User: The site on this target sets a mixed chemical problem. Arginines give it positive charge, while a tryptophan, a proline, cysteines and leucines give it an oily surface, so a binder has to satisfy charge and bury grease side by side. The target is a PilZ domain-containing protein from unclassified Betaproteobacteria, and the binder is a 94-residue minibinder. How does the starting design meet that surface?
Target sequence: MRNRELRGEARISVRQRGTLKAEIDWFPCLIQDMSGSGFLVLCSREVVVGQVLDFRCELFPGKRLECKIEVRHVSDAGVGTRIVEIDQRGADLCQLYLQEQYSERLNRSG
Starting binder sequence: MRKLSKKEKEQLKKAYKELVKILKKYMGKDNTKEQVEEILKLLEKEGYKDIQVLEDDENIFAEFEDDDNVLNQLHFDGKTLKIQNIGHLMQPIQ

A model of the two together, with the target as the first chain:
């Protein structure tokens, strides 16, 4: 149930800055889409499937999501990841952000 | 990681070289808070856009974009304010 491969989970296209950490090195990334369980990101460093990274993203002004993600696949479209460690504050921020994004899309369609 | 075109690779090399030229005075040494502010003002003067500063106890990141669609990240040590790294990422065209 925690797998990004579940097709019923909604994904929202976004354009958000993020930051990754591998061991001691920080590097930028760009979030291409997200769901309640993971992110598709672009980053300039090579990563490998199974690698666990620290991830930070300021989803709202002054409110930073911090979690750990695992690389699930690497392709030309980006790096597919799943959240493997997140506290309740981070999970709540993700859900609030997704709800707002869903609401914005519904208002525009209807 | 997506593959970059030859043009995009050249744009990243140019972005790095331009930043190093602008920042050379501040690299390789500890800085002061006033010097970090000088850097931010210099970046604005040079035409970089959407400058955002994010910090915690251990790090300061200045993130900003150029006209070539490159997202840049300037990483300072939180205590010494030494420039630790300059990262960059080519953003996809919308």
């Amino acid at each position: 149930m925690r797998n990004r491969e579940l097709r019923g989970e909604a994904r929202i296209s976004v354009r958000q800055r993020g930051t990754l950490k591998a061991e001691i090195d920080w590097f930028p990334c760009l979030i291409q889409d997200m769901s309640g369980s993971g992110f598709l990101v672009l980053c300039s460093r090579e990563v490998v499937v199974g690698q666990v990274l620290d991830f930070r993203c300021e989803l709202f002004p002054g409110k930073r999501l911090e979690c750990k993600i695992e690389v699930r696949h690497v392709s030309d479209a980006g790096v597919g990841t799943r959240i493997v460690e997140i506290d309740q504050r981070g999970a709540d921020l993700c859900q609030l952000y997704l709800q707002e994004q869903y609401s914005e899309r519904l208002n525009r369609s209807g | 990681m997506r593959k970059l075109s030859k043009k995009e690779k050249e744009q990243l090399k140019k972005a790095y070289k331009e930043l190093v030229k602008i920042l050379k005075k501040y690299m390789g040494k500890d800085n002061t808070k006033e010097q970090v502010e000088e850097i931010l003002k210099l970046l604005e003067k040079e035409g970089y856009k959407d400058i955002q500063v994010l910090e915690d106890d251990e790090n300061i990141f200045a993130e900003f974009e150029d006209d070539d669609n490159v997202l840049n990240q300037l990483h300072f040590d939180g205590k010494t304010l030494k420039i630790q790294n300059i990262g960059h990422l080519m953003q996809p065209i919308q």

Advisor: It splits the work by chemistry. On the binder's first two strands, D56 forms a salt bridge with the target's R56, and E65 forms one with the target's R17. Q52 hydrogen-bonds to R17, E63 to T19, and F61 packs against W26. On the third strand, L71 lies against R17, while Q73 hydrogen-bonds to T19 and touches P28. On the fourth, L89 sits in the oily patch of P28, C29, L42, C43 and S44, and P92, in the loop just after it, covers L30 and L42. All of this is computed: the structures and the binding effects alike are predictions, not measurements.

User: The first step makes two mutations together, D56E on strand 1 and Q91W in the loop after strand 4. One lengthens an acid, the other swaps a polar side chain for a large aromatic one. What happens?

Advisor: The pair is a poorer predicted binder, so the working design stays as it was. D56 starts with a salt bridge to the target's R56; E56 keeps it, adds one to R64 and touches W26. Q91 starts with a hydrogen bond to R15 and packing on L30; W91 gives up that bond but spreads over R15, Q16, R17 and L30. Those gains don't carry through to the prediction. One possible cost is that the binder's E63 and Q73 both lose their hydrogen bonds to T19. Since the mutations come together, neither can be blamed alone.

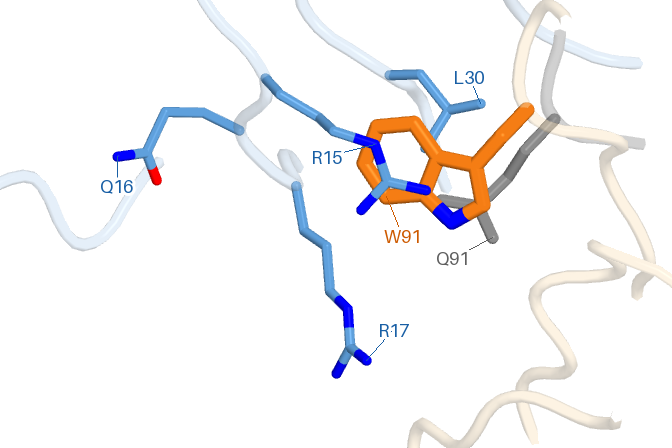
Q91W beside target residues R15, Q16, R17 and L30, with the old side chain in gray, the new one in orange and the target in blue. Throughout, dashed lines are the polar contacts of just the one model drawn; only those that persist from model to model count as bonds in the text.

User: Next is L71Q, in the middle of strand 3. Leucine and glutamine are similar in size, but one is oily and the other polar. How does the swap fare?

Advisor: It is predicted to be strongly damaging, and the working design keeps L71. The leucine packs against the target's R17. With Q71, the model no longer settles on a reliable way of docking, so there are no new contacts to read. As the two side chains are close in size, the likely problem is the loss of an oily surface here.

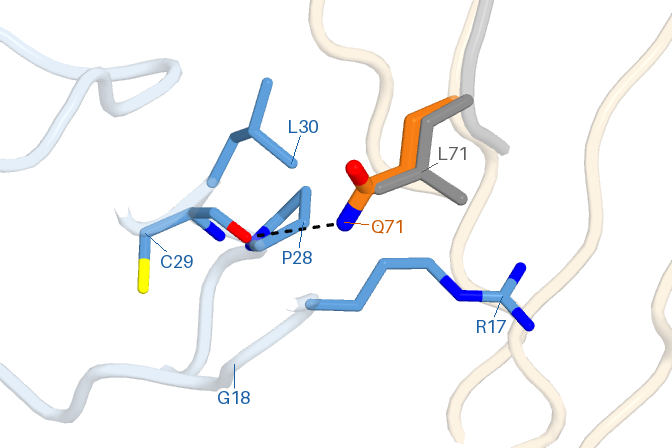
L71Q shown with target residues R17, G18, P28, C29 and L30.

User: The following step pairs E55L on strand 1 with F61Y on strand 2. The first replaces an acid with an oily residue, and the second adds a hydroxyl to an aromatic ring. What is the result?

Advisor: A large predicted loss; both mutations are dropped. Beforehand, E55 comes only marginally close to the target's R64, whereas F61 packs on W26. Afterwards the docking is too uncertain to interpret. F61 has more contact to lose, and a hydroxyl may sit poorly against an oily neighbor, but this step can't say which mutation does the harm.

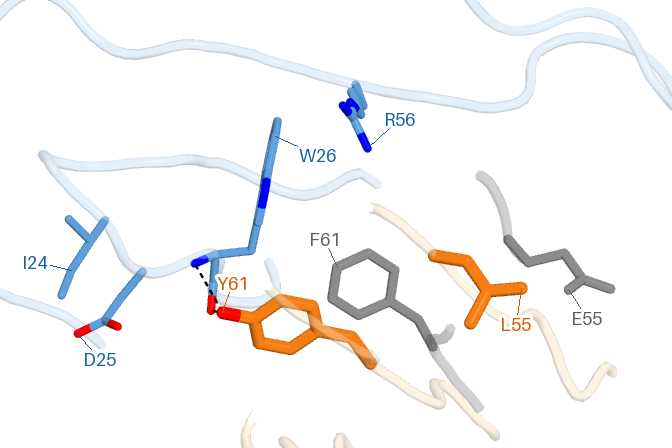
F61Y and E55L shown with target residues I24, D25, W26 and R56.

User: Now R2K, near the binder's N-terminus. Both residues are long and positively charged. Does the exchange matter?

Advisor: Hardly: it is predicted to be tolerated, with no real change, and R2 stays in the working design. R2 only grazes the target's D76, and K2 does much the same, with S75 also nearby. Elsewhere, the binder's Q52 picks up a hydrogen bond to E58, without visible benefit. Keeping the positive charge near D76 probably explains why so little changes.

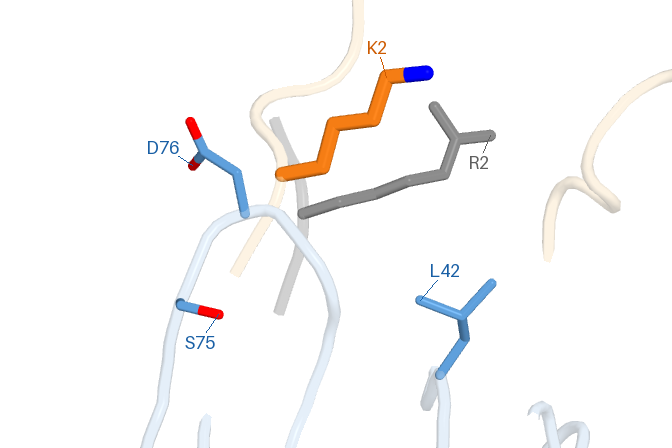
R2K shown with target residues L42, S75 and D76.

User: The next step combines D56S on strand 1 with L89R on strand 4. An acid becomes a small neutral residue, and a leucine becomes a long, charged one. How does the pair do?

Advisor: Very badly: the modelled interaction becomes much weaker, and the working design is unchanged. D56 holds the salt bridge to the target's R56, which serine, having no charge, can't replace. L89 is buried against P28, C29, L42, C43 and S44, a poor setting for arginine's charge. The model finds no dependable docking for the double variant. Either change could plausibly hurt, and their shares remain unknown.

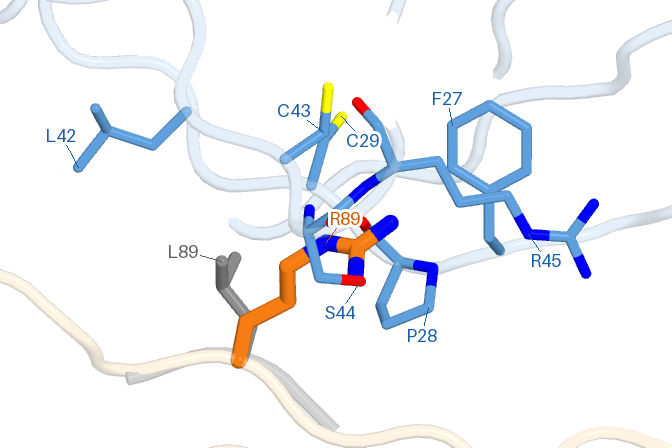
L89R laid onto the earlier design's pose, with target residues F27, P28, C29, L42, C43, S44 and R45.

User: Then comes P92N, in the loop just after strand 4. A compact, oily residue gives way to a polar one. What follows?

Advisor: This mutation is expected to reduce affinity, so P92 remains. The proline packs on the target's L30 and L42. N92 loses L30 altogether and has only a marginal approach to L42. Asparagine's polar side chain is probably a weak partner for two leucines.

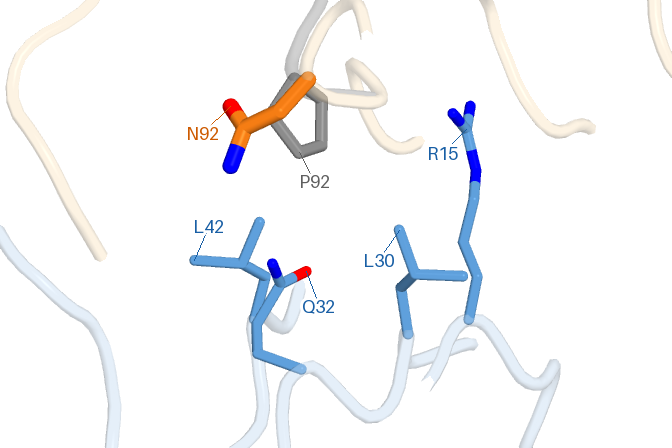
P92N shown with target residues R15, L30, Q32 and L42.

User: Position 89 comes up again, this time alone: L89E. The new side chain is negative rather than positive. Does that suit the site better?

Advisor: No, it is predicted to be severely damaging, and L89 is kept. The leucine's contacts with P28, C29, L42, C43 and S44 give way to a complex the model can't place with confidence. A charge in this largely oily patch is the likely fault. Because L89E stands alone, it shows that a change at this position can be enough to spoil the prediction, though it doesn't clear D56S from the earlier pair.

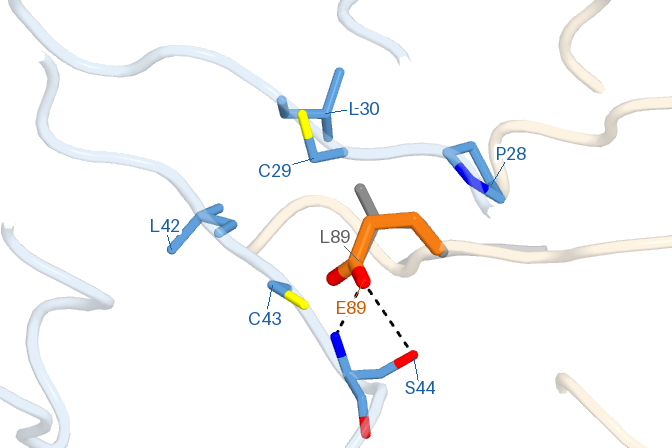
L89E shown with target residues P28, C29, L30, L42, C43 and S44.

User: E55 also returns on its own, as E55V on strand 1. The charge goes, and a smaller oily side chain takes its place. What does that do?

Advisor: Next to nothing: the variant is rated level with the working design, which keeps E55. Both E55 and V55 sit at the edge of contact with the target's R64, so there is little interaction to gain or lose. This makes F61Y the stronger suspect in the earlier pair, but not a proven one, since valine isn't leucine.

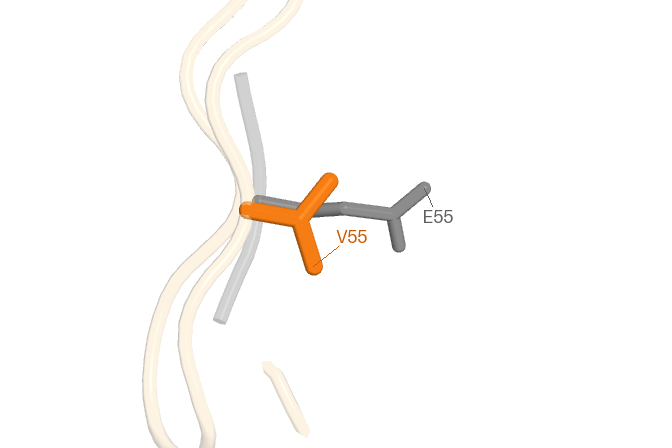
E55V, with no target residue close enough to be drawn.

User: The next mutation is Q73E on strand 3. The two side chains are nearly the same size, but glutamate carries a negative charge. How does it compare?

Advisor: It is a far poorer predicted binder, and Q73 stays. Glutamine hydrogen-bonds to the target's T19 and packs on P28. With E73, no trustworthy docking emerges. Size barely changes, so the added charge beside this partly oily surface is the probable cause.

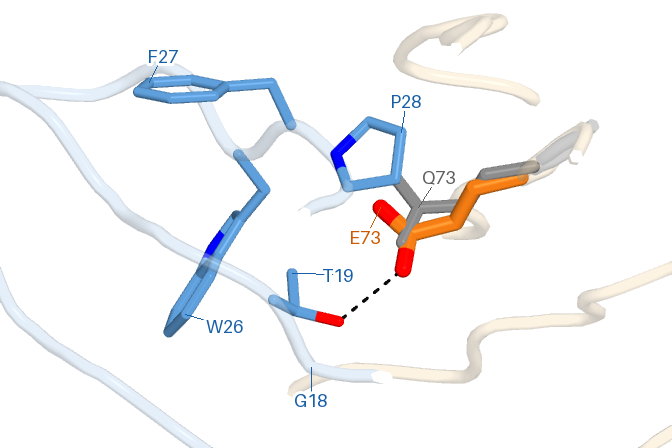
Q73E shown with target residues G18, T19, W26, F27 and P28.

User: E65D on strand 2 is next. The charge stays, but the side chain is shorter by one carbon. Does the salt bridge to R17 survive, and does the design benefit?

Advisor: Yes on both counts: the mutation is predicted to be advantageous, and D65 enters the working design. E65 has a salt bridge with the target's R17, and D65 has the same one. The listed contacts therefore don't explain the gain. They show only that the shorter acid still reaches its partner.

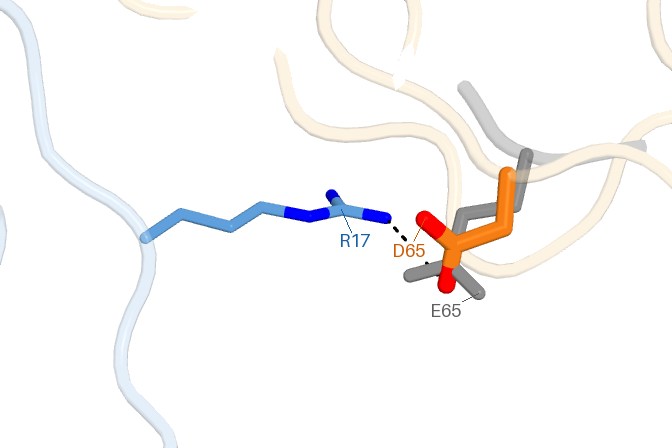
E65D shown with target residue R17.

User: With D65 in place, L89I is tried on strand 4. This keeps the oily character but changes the branching. How much does shape matter here?

Advisor: Little, by this prediction: the result is about even, so the working design retains L89. In the current model, leucine touches P28, C29, L30, L42, C43 and S44. I89 keeps P28, C29, L42 and C43 but lets go of L30 and S44. Staying oily probably preserves most of what this position offers, in contrast to the charged glutamate.

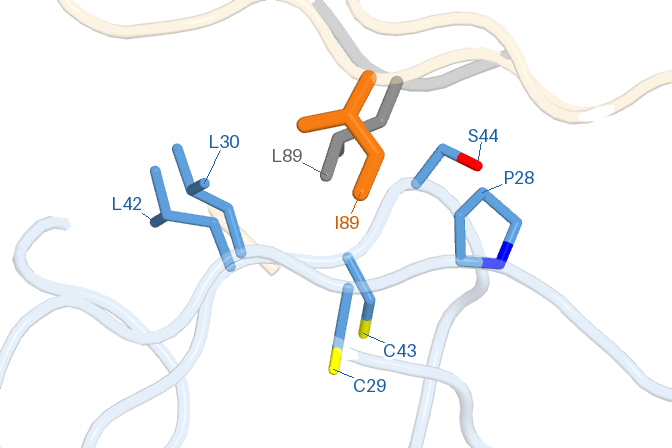
L89I shown with target residues P28, C29, L30, L42, C43 and S44.

User: Back to position 73, now with Q73V. Valine is oily, but short and branched. Does it fit?

Advisor: The modelled interaction gets much weaker, and Q73 stays for now. V73 still packs on the target's P28 but can't make glutamine's hydrogen bond to T19. Around it, F61 loses its packing on T19, and E63 its hydrogen bond there. Valine may simply be too short to repay those losses with oily contact.

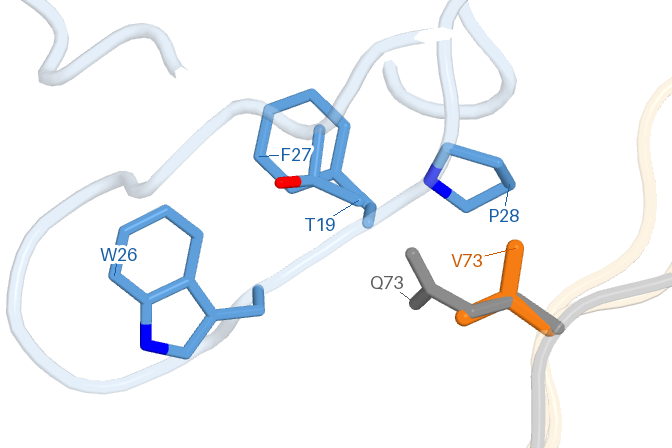
Q73V shown with target residues T19, W26, F27 and P28.

User: The same position then takes Q73M. Methionine is also oily, but long and flexible. What changes?

Advisor: This one is expected to enhance affinity, and M73 joins D65 in the working design. The hydrogen bond to T19 is gone here too, but M73 packs across W26, F27 and P28. Nearby, L71 now reaches P28 and L30, and L54 touches R56. The likely difference from valine is reach: a longer oily side chain covers more of the surface.

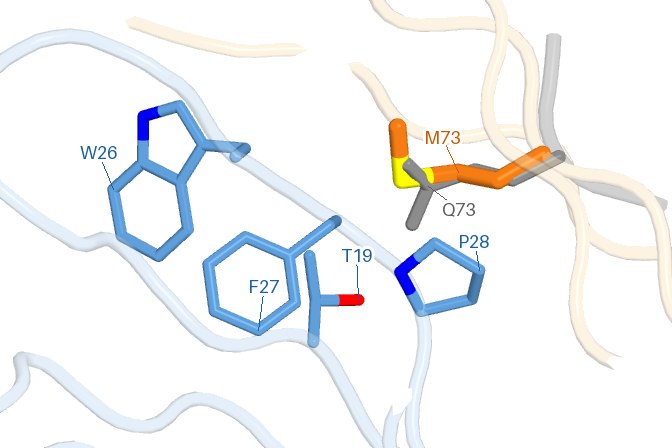
Q73M shown with target residues T19, W26, F27 and P28.

User: Next to that new methionine, L71V is tried on strand 3. The side chain remains oily but loses length. Is that enough?

Advisor: It isn't; a large predicted loss follows, and L71 stays. Leucine packs on the target's R17, P28 and L30, while V71 holds R17 and L30 but drops P28. The smaller side chain probably fills the space less well. Together with L71Q, this suggests that the position needs both oiliness and size.

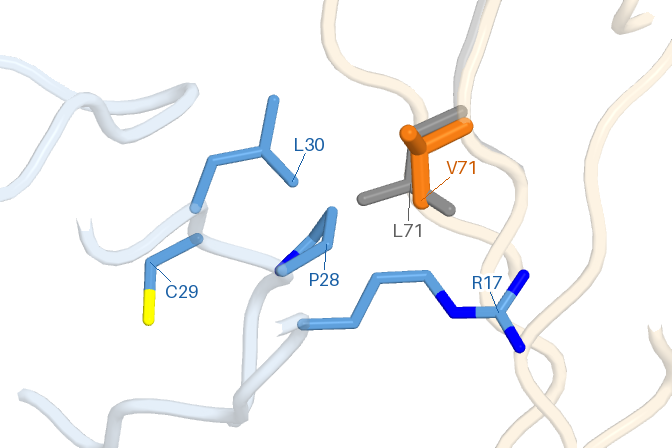
L71V shown with target residues R17, P28, C29 and L30.

User: The next step joins L54M on strand 1 with I93P near the C-terminus. One exchanges oily side chains, and the other brings in a rigid proline. How do they do together?

Advisor: The pair is a better predicted binder, and both mutations are carried forward. L54 packs on the target's R56, C57 and R64; M54 keeps these and adds E58. Neither I93 nor P93 has a steady target contact. Elsewhere, M1 gains L42, Q91 a hydrogen bond to R15, and P92 packing on L30, while L71 loses L30. Methionine's longer reach is a plausible contributor, but the proline's share can't be separated.

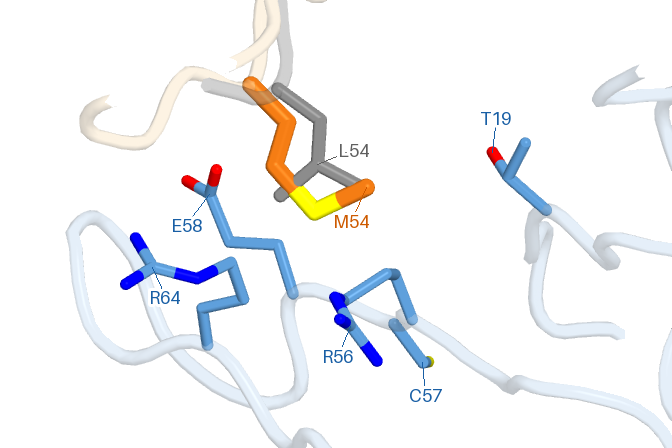
L54M shown with target residues T19, R56, C57, E58 and R64.

User: Finally, M54F puts an aromatic ring at that same strand 1 position. Does the extra bulk help?

Advisor: It is predicted to be damaging, though not drastically, and M54 stays. F54 keeps its packing on the target's E58 but loses R56, C57 and R64. P92 gains a backbone hydrogen bond to R15, which doesn't make up the difference. A rigid ring probably adapts less well here than a flexible chain.

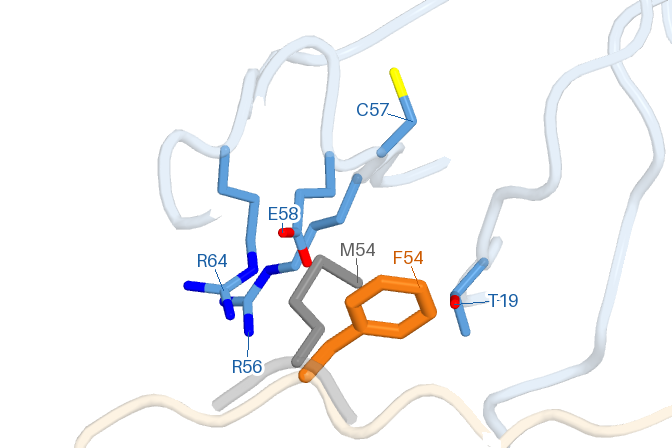
M54F shown with target residues T19, R56, C57, E58 and R64.

User: Which design stands at the end, and how does it compare with the start?

Advisor: The best is the working design carrying E65D, Q73M, L54M and I93P. It is predicted to bind far better than the starting design, with a confidently modelled interface. Whether it binds in reality is unknown.
Final binder sequence: MRKLSKKEKEQLKKAYKELVKILKKYMGKDNTKEQVEEILKLLEKEGYKDIQVMEDDENIFAEFDDDDNVLNMLHFDGKTLKIQNIGHLMQPPQ

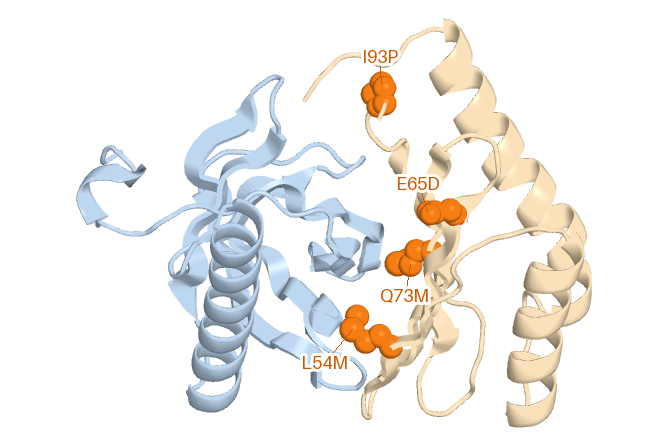
The whole final complex, with the target in pale blue, the binder in pale orange and the side chains that differ from the start as orange spheres.

User: What, then, does this target want from a binder?

Advisor: The predictions favor an oily core framed by acids. At position 89, they favor leucine, with isoleucine tolerated, against P28, C29 and L42; glutamate alone is ruinous there, and arginine fails in a pair. Position 71 favors leucine over both polar glutamine and shorter valine. Position 73 favors long, oily methionine across W26, F27 and P28, while valine and glutamate do badly. Position 54 favors flexible methionine over phenylalanine beside R56, C57 and R64, though methionine's own gain over leucine was never separated from I93P. P92 suits L30 and L42 better than asparagine does.

For charge, D65 is favored opposite R17, for reasons the contacts leave open. D56 pairs with R56 in the final model, but its replacements were tested only alongside other mutations, so its importance is likely rather than shown. The same caution applies to F61 against W26, and to Q91. Positions 2 and 55 look forgiving of the single changes tried. Above all, the predictions advise against placing charge in the oily patch or shortening the side chains that cover it.